Mutation trials on a minibinder against a Bacteroidales ATPase

Target, a Bacteroidales ATPase (possibly one domain of it): MEVDFVVTDDDGYTSYYQVAWTTMQPETLERELASLRAIKDSNPKYLLTTDIDLNPVYDGIRKLNVADWLLQGNDR

Starting binder: MIEMTEKDLKEARKILSESSSEDLREAFELIRELKEKNPDLARKYGKLIIKGFITGEPDELREILKEVREELQ

Co-folded model of the target and the binder:
């Protein structure tokens, strides 16, 4: 089980990103979250999809719209 | 799993910015069209296209989009 991306900043802090086209189906959402939940550290974890929603948080995992994230519309 | 630095990510976003958001929109519209024909392939290629934009790999994106267009005829 592994996430799609691991990003490390200059200070050595790590963030994790899982990518899916959509997670509107519950089974898909649970599968994508499982990869992030398997990482048992306190580093930030993000789920990036094309979904347009209120950016919910699942057990500390922040769901973001990937187009907004790519175009720097959201917090980074 | 792809390992990136924050510097790599900033560079990829700069590349996307220079090519405009129109390329992102056009790529996503192709995936929406593929979804009508083959939803499983659309999910596969949709994920690959998103990852290609994140890594800033224009040759990889071009190849993926070529495959999507071939599926659409």
């Amino acid at each position: 089980m592994e996430v799609d991306f691991v990003v490390t900043d200059d200070d050595g802090y790590t963030s994790y990103y899982q990518v899916a086209w959509t997670t509107m189906q519950p089974e898909t959402l649970e599968r994508e979250l499982a990869s992030l939940r398997a990482i048992k550290d306190s580093n930030p974890k993000y789920l990036l999809t094309t979904d347009i929603d209120l950016n919910p948080v699942y057990d500390g995992i922040r769901k973001l719209n990937v187009a907004d994230w790519l175009l720097q519309g959201n917090d980074r | 799993m792809i390992e990136m630095t924050e510097k790599d990510l900033k560079e990829a976003r700069k590349i996307l910015s220079e090519s405009s958001s129109e390329d992102l929109r056009e790529a996503f519209e192709l995936i929406r069209e593929l979804k009508e024909k083959n939803p499983d392939l659309a999910r596969k290629y949709g994920k690959l296209i998103i990852k290609g934009f994140i890594t800033g790999e224009p040759d990889e994106l071009r190849e993926i989009l070529k495959e999507v267009r071939e599926e659409l005829q």

Every structure and effect reported here rests on computed predictions rather than measurements.

Trial 1. The starting binder, the first incumbent, received T5A, E6R and F53N. Its Glu6 had a backbone hydrogen bond to target Thr8 and lay against the like-charged Asp9. Thr5 had grazed target Val7 and Thr8, and Phe53 target Leu70. Carrying these mutations, the binder was predicted to bind far worse. No reliable pose emerged to show which was responsible.

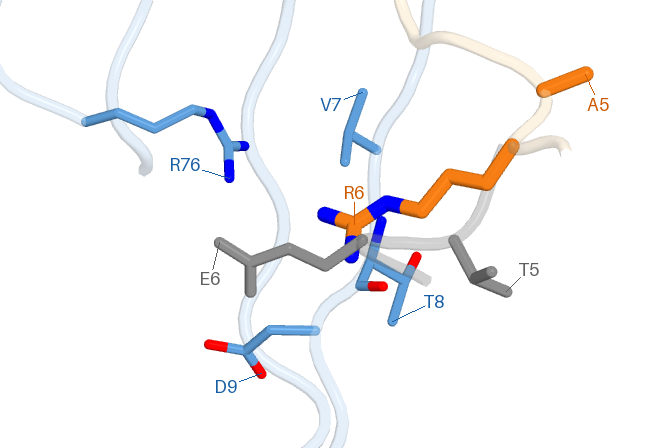
E6R and T5A overlaid on the earlier pose near target Val7, Thr8 and Asp9, with old side chains gray, new ones orange and target residues blue. Each close-up shows one of several predicted models, with close polar atoms joined by dashes; some don't hold up in repeat predictions, and the text doesn't count them.

Trial 2. L9F and I54L changed two binder residues that had rested on target Trp69, with Ile54 also touching target Phe5. This variant was predicted to bind far less tightly than the incumbent. It could not be placed confidently; the reshaped side chains may have fitted poorly around Trp69.

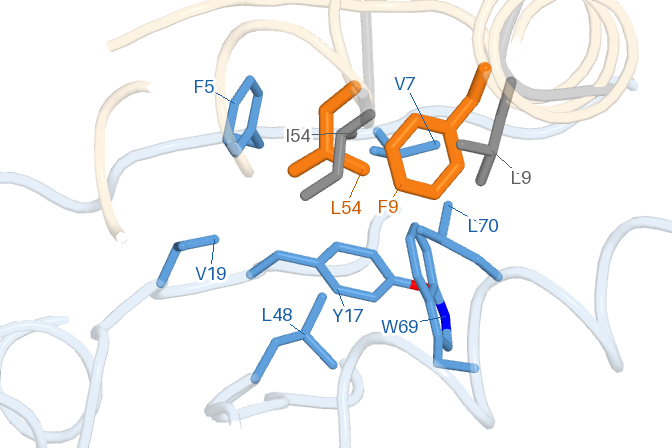
I54L and L9F near target Phe5, Val7 and Trp69.

Trial 3. I54V alone shortened the binder side chain touching target Phe5 and Trp69. Following this mutation, the modelled complex was far less stable. The pose was uncertain, but sensitivity to one carbon suggested that these aromatic rings needed a close-fitting partner.

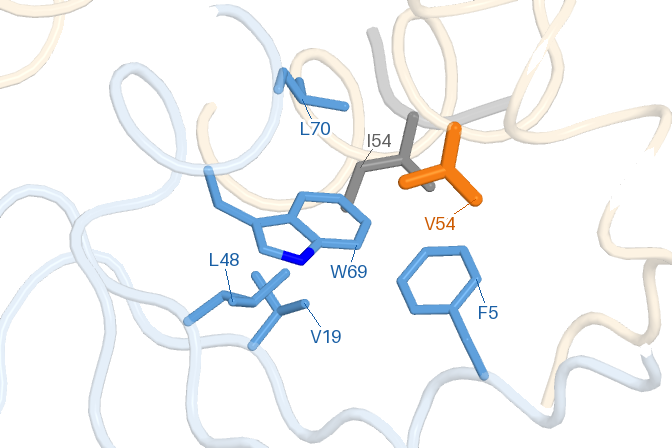
I54V near target Phe5 and Trp69.

Trial 4. M1E and E6N replaced binder Met1, which had touched target Glu2 and Val6, and binder Glu6, beside target Thr8 and Asp9. The pair was predicted to underperform the incumbent by a wide margin. Without a dependable pose, the cause remained open.

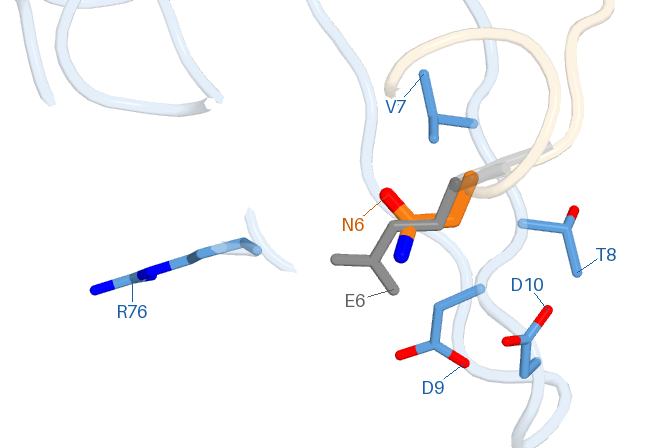
E6N near target Thr8, Asp9 and Asp10.

Trial 5. E6K and L9R put positive charges where the binder had contacted target Asp9 and Trp69, respectively. Predicted affinity fell sharply relative to the incumbent. No clear binding arrangement emerged. Losing leucine's hydrophobic contact plausibly outweighed any relief of repulsion near Asp9.

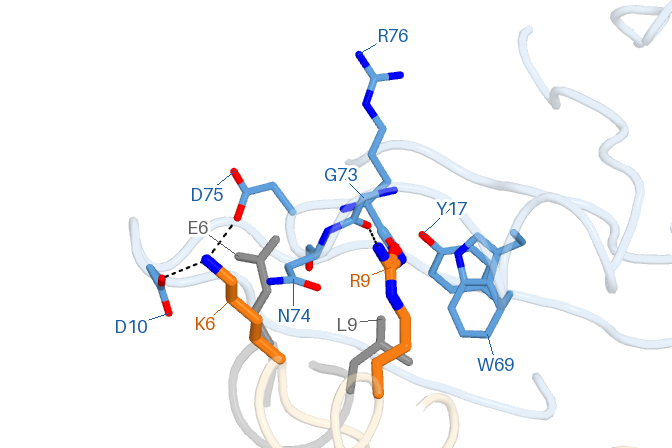
E6K and L9R near target Asp10, Trp69 and Asp75.

Trial 6. M1S and I50V trimmed binder Met1, next to target Glu2 and Val6, and binder Ile50, seated against target Val19, Trp21 and Val66. Set against the incumbent, the variant was a far weaker predicted binder. Its placement was unresolved, though either mutation could have thinned the hydrophobic packing.

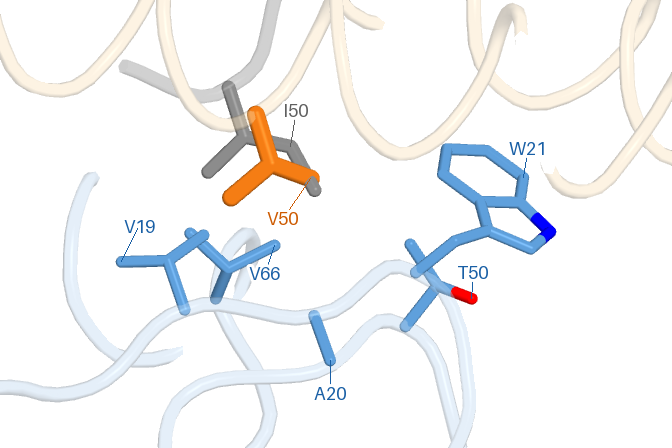
I50V near target Val19, Trp21 and Val66.

Trial 7. F28L removed a ring in the binder's first helix that had spanned target Trp21, Thr50 and Val66. Carrying it, the binder was expected to bind far worse. Leu28 reached only Trp21, and binder Leu24 lost target Leu70. Leucine was probably too small to cover this patch.

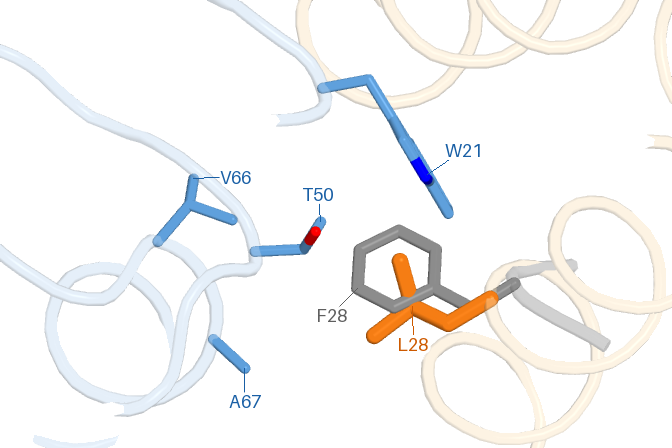
F28L near target Trp21, Thr50 and Val66.

Trial 8. E6H, L9S and K47E came together. Binder Glu6 had adjoined target Thr8 and Asp9, and Leu9 target Trp69. Lys47 had a salt bridge to target Asp4 and a hydrogen bond to the backbone of target Val19. The computed complex became far less stable and had no trustworthy pose. Repulsion from Asp4 and lost packing on Trp69 were both plausible causes.

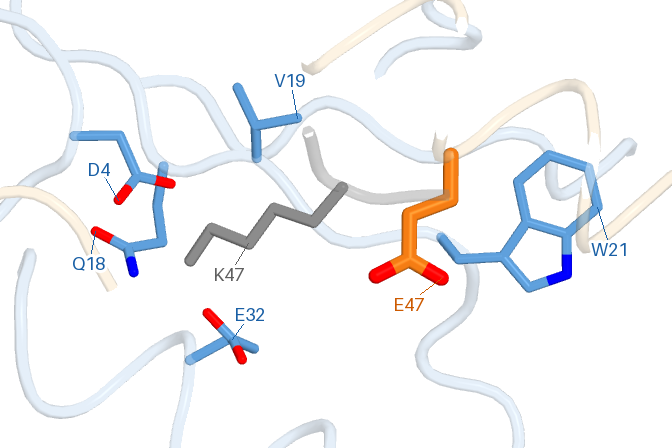
K47E near target Asp4, Val19 and Glu32.

Trial 9. R43E reversed a charge in the binder's second helix, where Arg43 had made no lasting target contact. The mutant was predicted to outperform the incumbent and replaced it. Glu43 formed a salt bridge with target Arg31, the likely source of the gain. Binder Met1 also picked up target Val3, while Leu24 lost target Leu70.

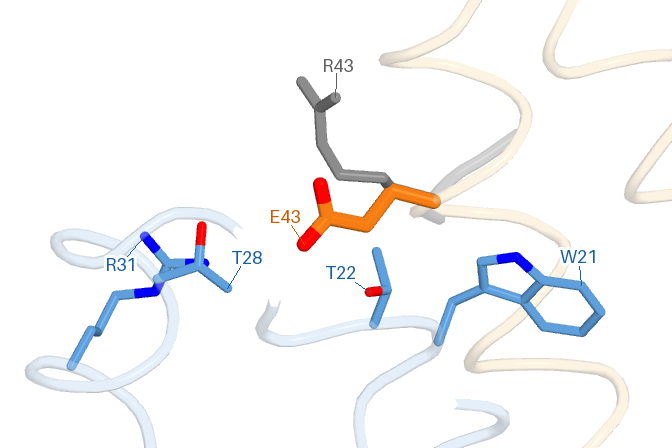
R43E near target Thr22 and Arg31.

Trial 10. L30I, K35S and T55Q were added. Binder Leu30 had no consistent target partner, Lys35 had brushed target Thr22, and Thr55 had touched target Phe5. Predicted affinity increased, and all three were carried forward. Gln55 still touched Phe5, Ile30 and Ser35 made no stable target contact, and Met1 lost target Val3. These contacts did not explain the improvement.

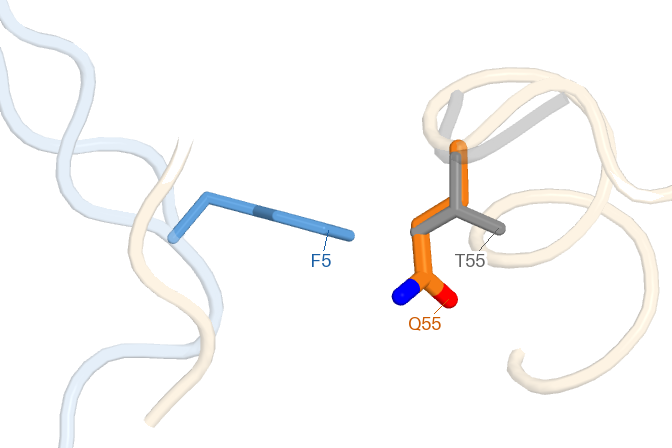
T55Q beside target Phe5.

Trial 11. I50V and I54V shortened two isoleucines in the binder's second helix, one facing target Val19, Trp21 and Val66, the other target Phe5 and Trp69. The variant was a far weaker predicted binder than the incumbent. Both valines kept those partners, but contacts shifted elsewhere, and binder Arg13 lost its hydrogen bond to the Trp69 backbone. The smaller side chains may have changed how the helices sat.

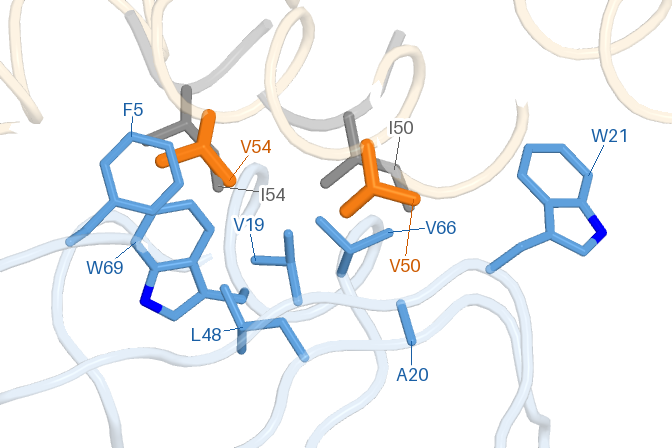
I50V and I54V near target Phe5, Val19, Trp21 and Trp69.

Trial 12. E6M, K10R and F28E were combined. Binder Glu6 had lain near target Asp9 and Asp75, Lys10 had no regular partner, and Phe28 had covered target Trp21, Thr50 and Val66. Carrying these, the binder was predicted to bind far worse. Met6 gained target Val7 and Arg10 paired with target Asp10, but Glu28 retained only Trp21. As in trial 7, losing the ring was probably costly.

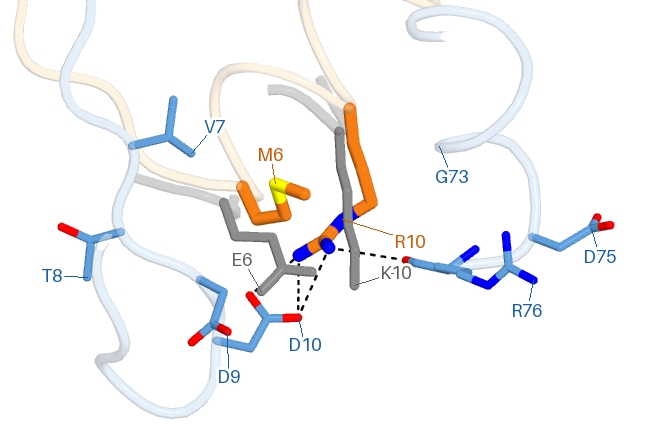
E6M and K10R near target Val7, Asp9 and Asp10.

Trial 13. E6M and S17R replaced binder Glu6, near target Asp9 and Asp75, and binder Ser17, which had no persistent target contact. This variant was predicted to bind more tightly and became the incumbent. Met6 kept the backbone bond to target Thr8 and lay against Val7 and Asp9. Arg17 reached target Leu71 and Gly73 and hydrogen-bonded to the Gln72 backbone. Binder Lys47 added a salt bridge to target Glu32. Reduced repulsion and broader contact may both have helped, but neither mutation was tested alone.

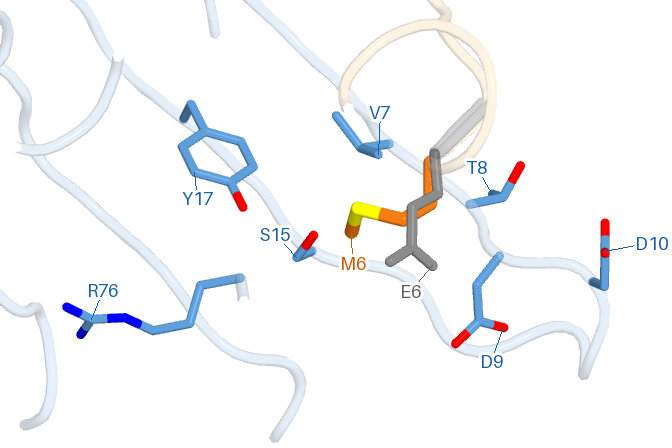
E6M near target Val7, Thr8 and Asp9.

Trial 14. L9I and I50S altered binder Leu9, on target Val7 and Trp69, and binder Ile50, on target Val19, Trp21 and Val66. Following these mutations, the modelled complex was far less stable. Ile9 kept both partners, whereas Ser50 scarcely reached its own, suggesting that a small polar residue left this hydrophobic patch underfilled.

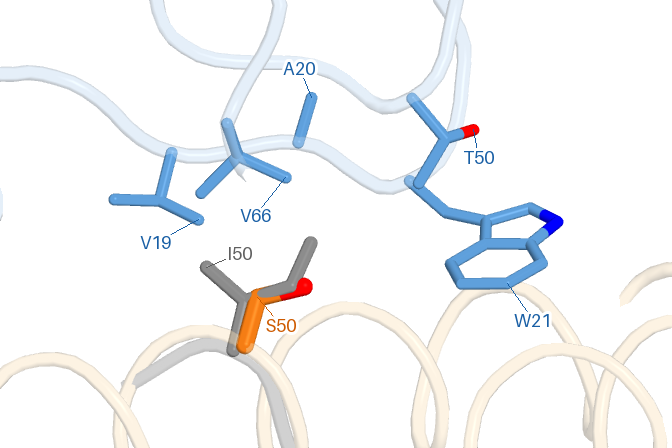
I50S near target Val19, Trp21 and Val66.

Trial 15. K10R, I31M and D59K were introduced. Binder Lys10 had skimmed target Asn74, Ile31 had rested on target Trp21, and Asp59 had no steady partner. The set was predicted to underperform the incumbent greatly. Arg10 formed a salt bridge with target Asp10 and Met31 kept Trp21, but binder Met6, Arg13 and Arg17 lost contacts with target Val7, Leu70 and Gln72, respectively. The first helix may have shifted, though no single mutation could be blamed.

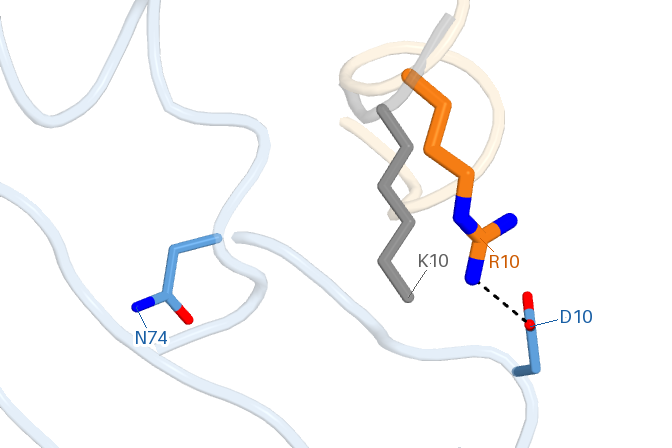
K10R near target Asp10 and Asn74.

Trial 16. F28E, I31M and I50V changed binder residues that had all touched target Trp21, with Phe28 and Ile50 also meeting target Val66. Predicted affinity dropped steeply from the incumbent's. All still touched Trp21, but Glu28 and Val50 missed Val66, and binder Arg13 left target Trp69. Less bulk and an added charge probably disrupted the hydrophobic cluster.

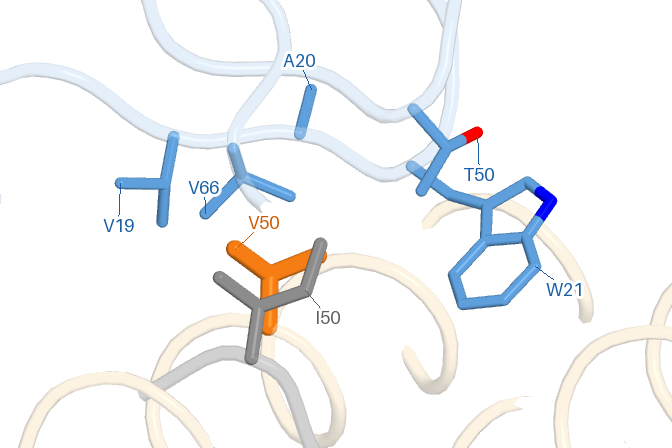
I50V near target Val19, Trp21 and Val66.

Trial 17. K47R and I54L replaced binder Lys47, which had bridged target Asp4 and Glu32 while lying on Val19, and binder Ile54, on target Phe5 and Trp69. Against the incumbent, the variant was a weaker predicted binder. Arg47 kept the salt bridges and the hydrogen bond to Val19 but lost the packing there. Leu54 additionally reached target Leu48 and Leu70, so extra contacts apparently did not ensure a better fit.

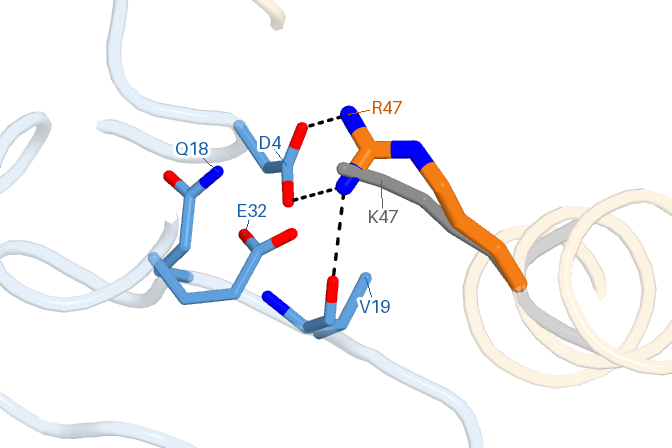
K47R near target Asp4, Val19 and Glu32.

The best design came from trial 13 and carried E6M, S17R, L30I, K35S, R43E and T55Q. It was predicted to bind far better than the start, with a confidently modelled interface.

Final binder: MIEMTMKDLKEARKILRESSSEDLREAFEIIRELSEKNPDLAEKYGKLIIKGFIQGEPDELREILKEVREELQ

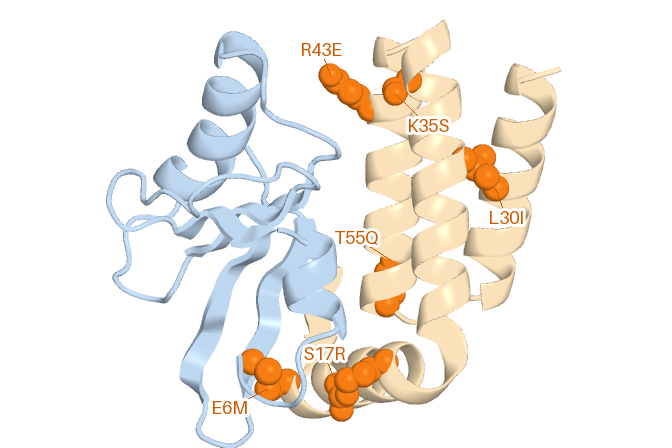
The final complex, with the target pale blue, the binder pale orange and side chains changed from the start as orange spheres.

The predictions favored a binder that paired its backbone with a target strand and filled the neighbouring hydrophobic surface. Binder Ile2, Met4 and Met6 made the backbone hydrogen bonds to target Asp4, Val6 and Thr8. Binder Phe28, Ile31 and Ile50 covered the patch around target Trp21, Leu9 and Ile54 met target Trp69, and Leu16 and Leu24 met target Leu70 and Leu71. Single mutations supported keeping the aromatic ring at position 28 and isoleucine at 54; support for Leu9 and Ile50 came only from combinations.

Around that core, the favored design matched the target's charges, with Lys47 and Lys51 at target Asp4 and neutral methionine at position 6 beside target Asp9. Binder Arg13 and Arg17 reached the target backbone. Glutamate was favored at binder position 43, although in the final model it touched target Thr22 rather than bridging to Arg31. The predictions disfavored variants with smaller, polar or charged replacements in the hydrophobic core, even when those variants gained a salt bridge at the rim.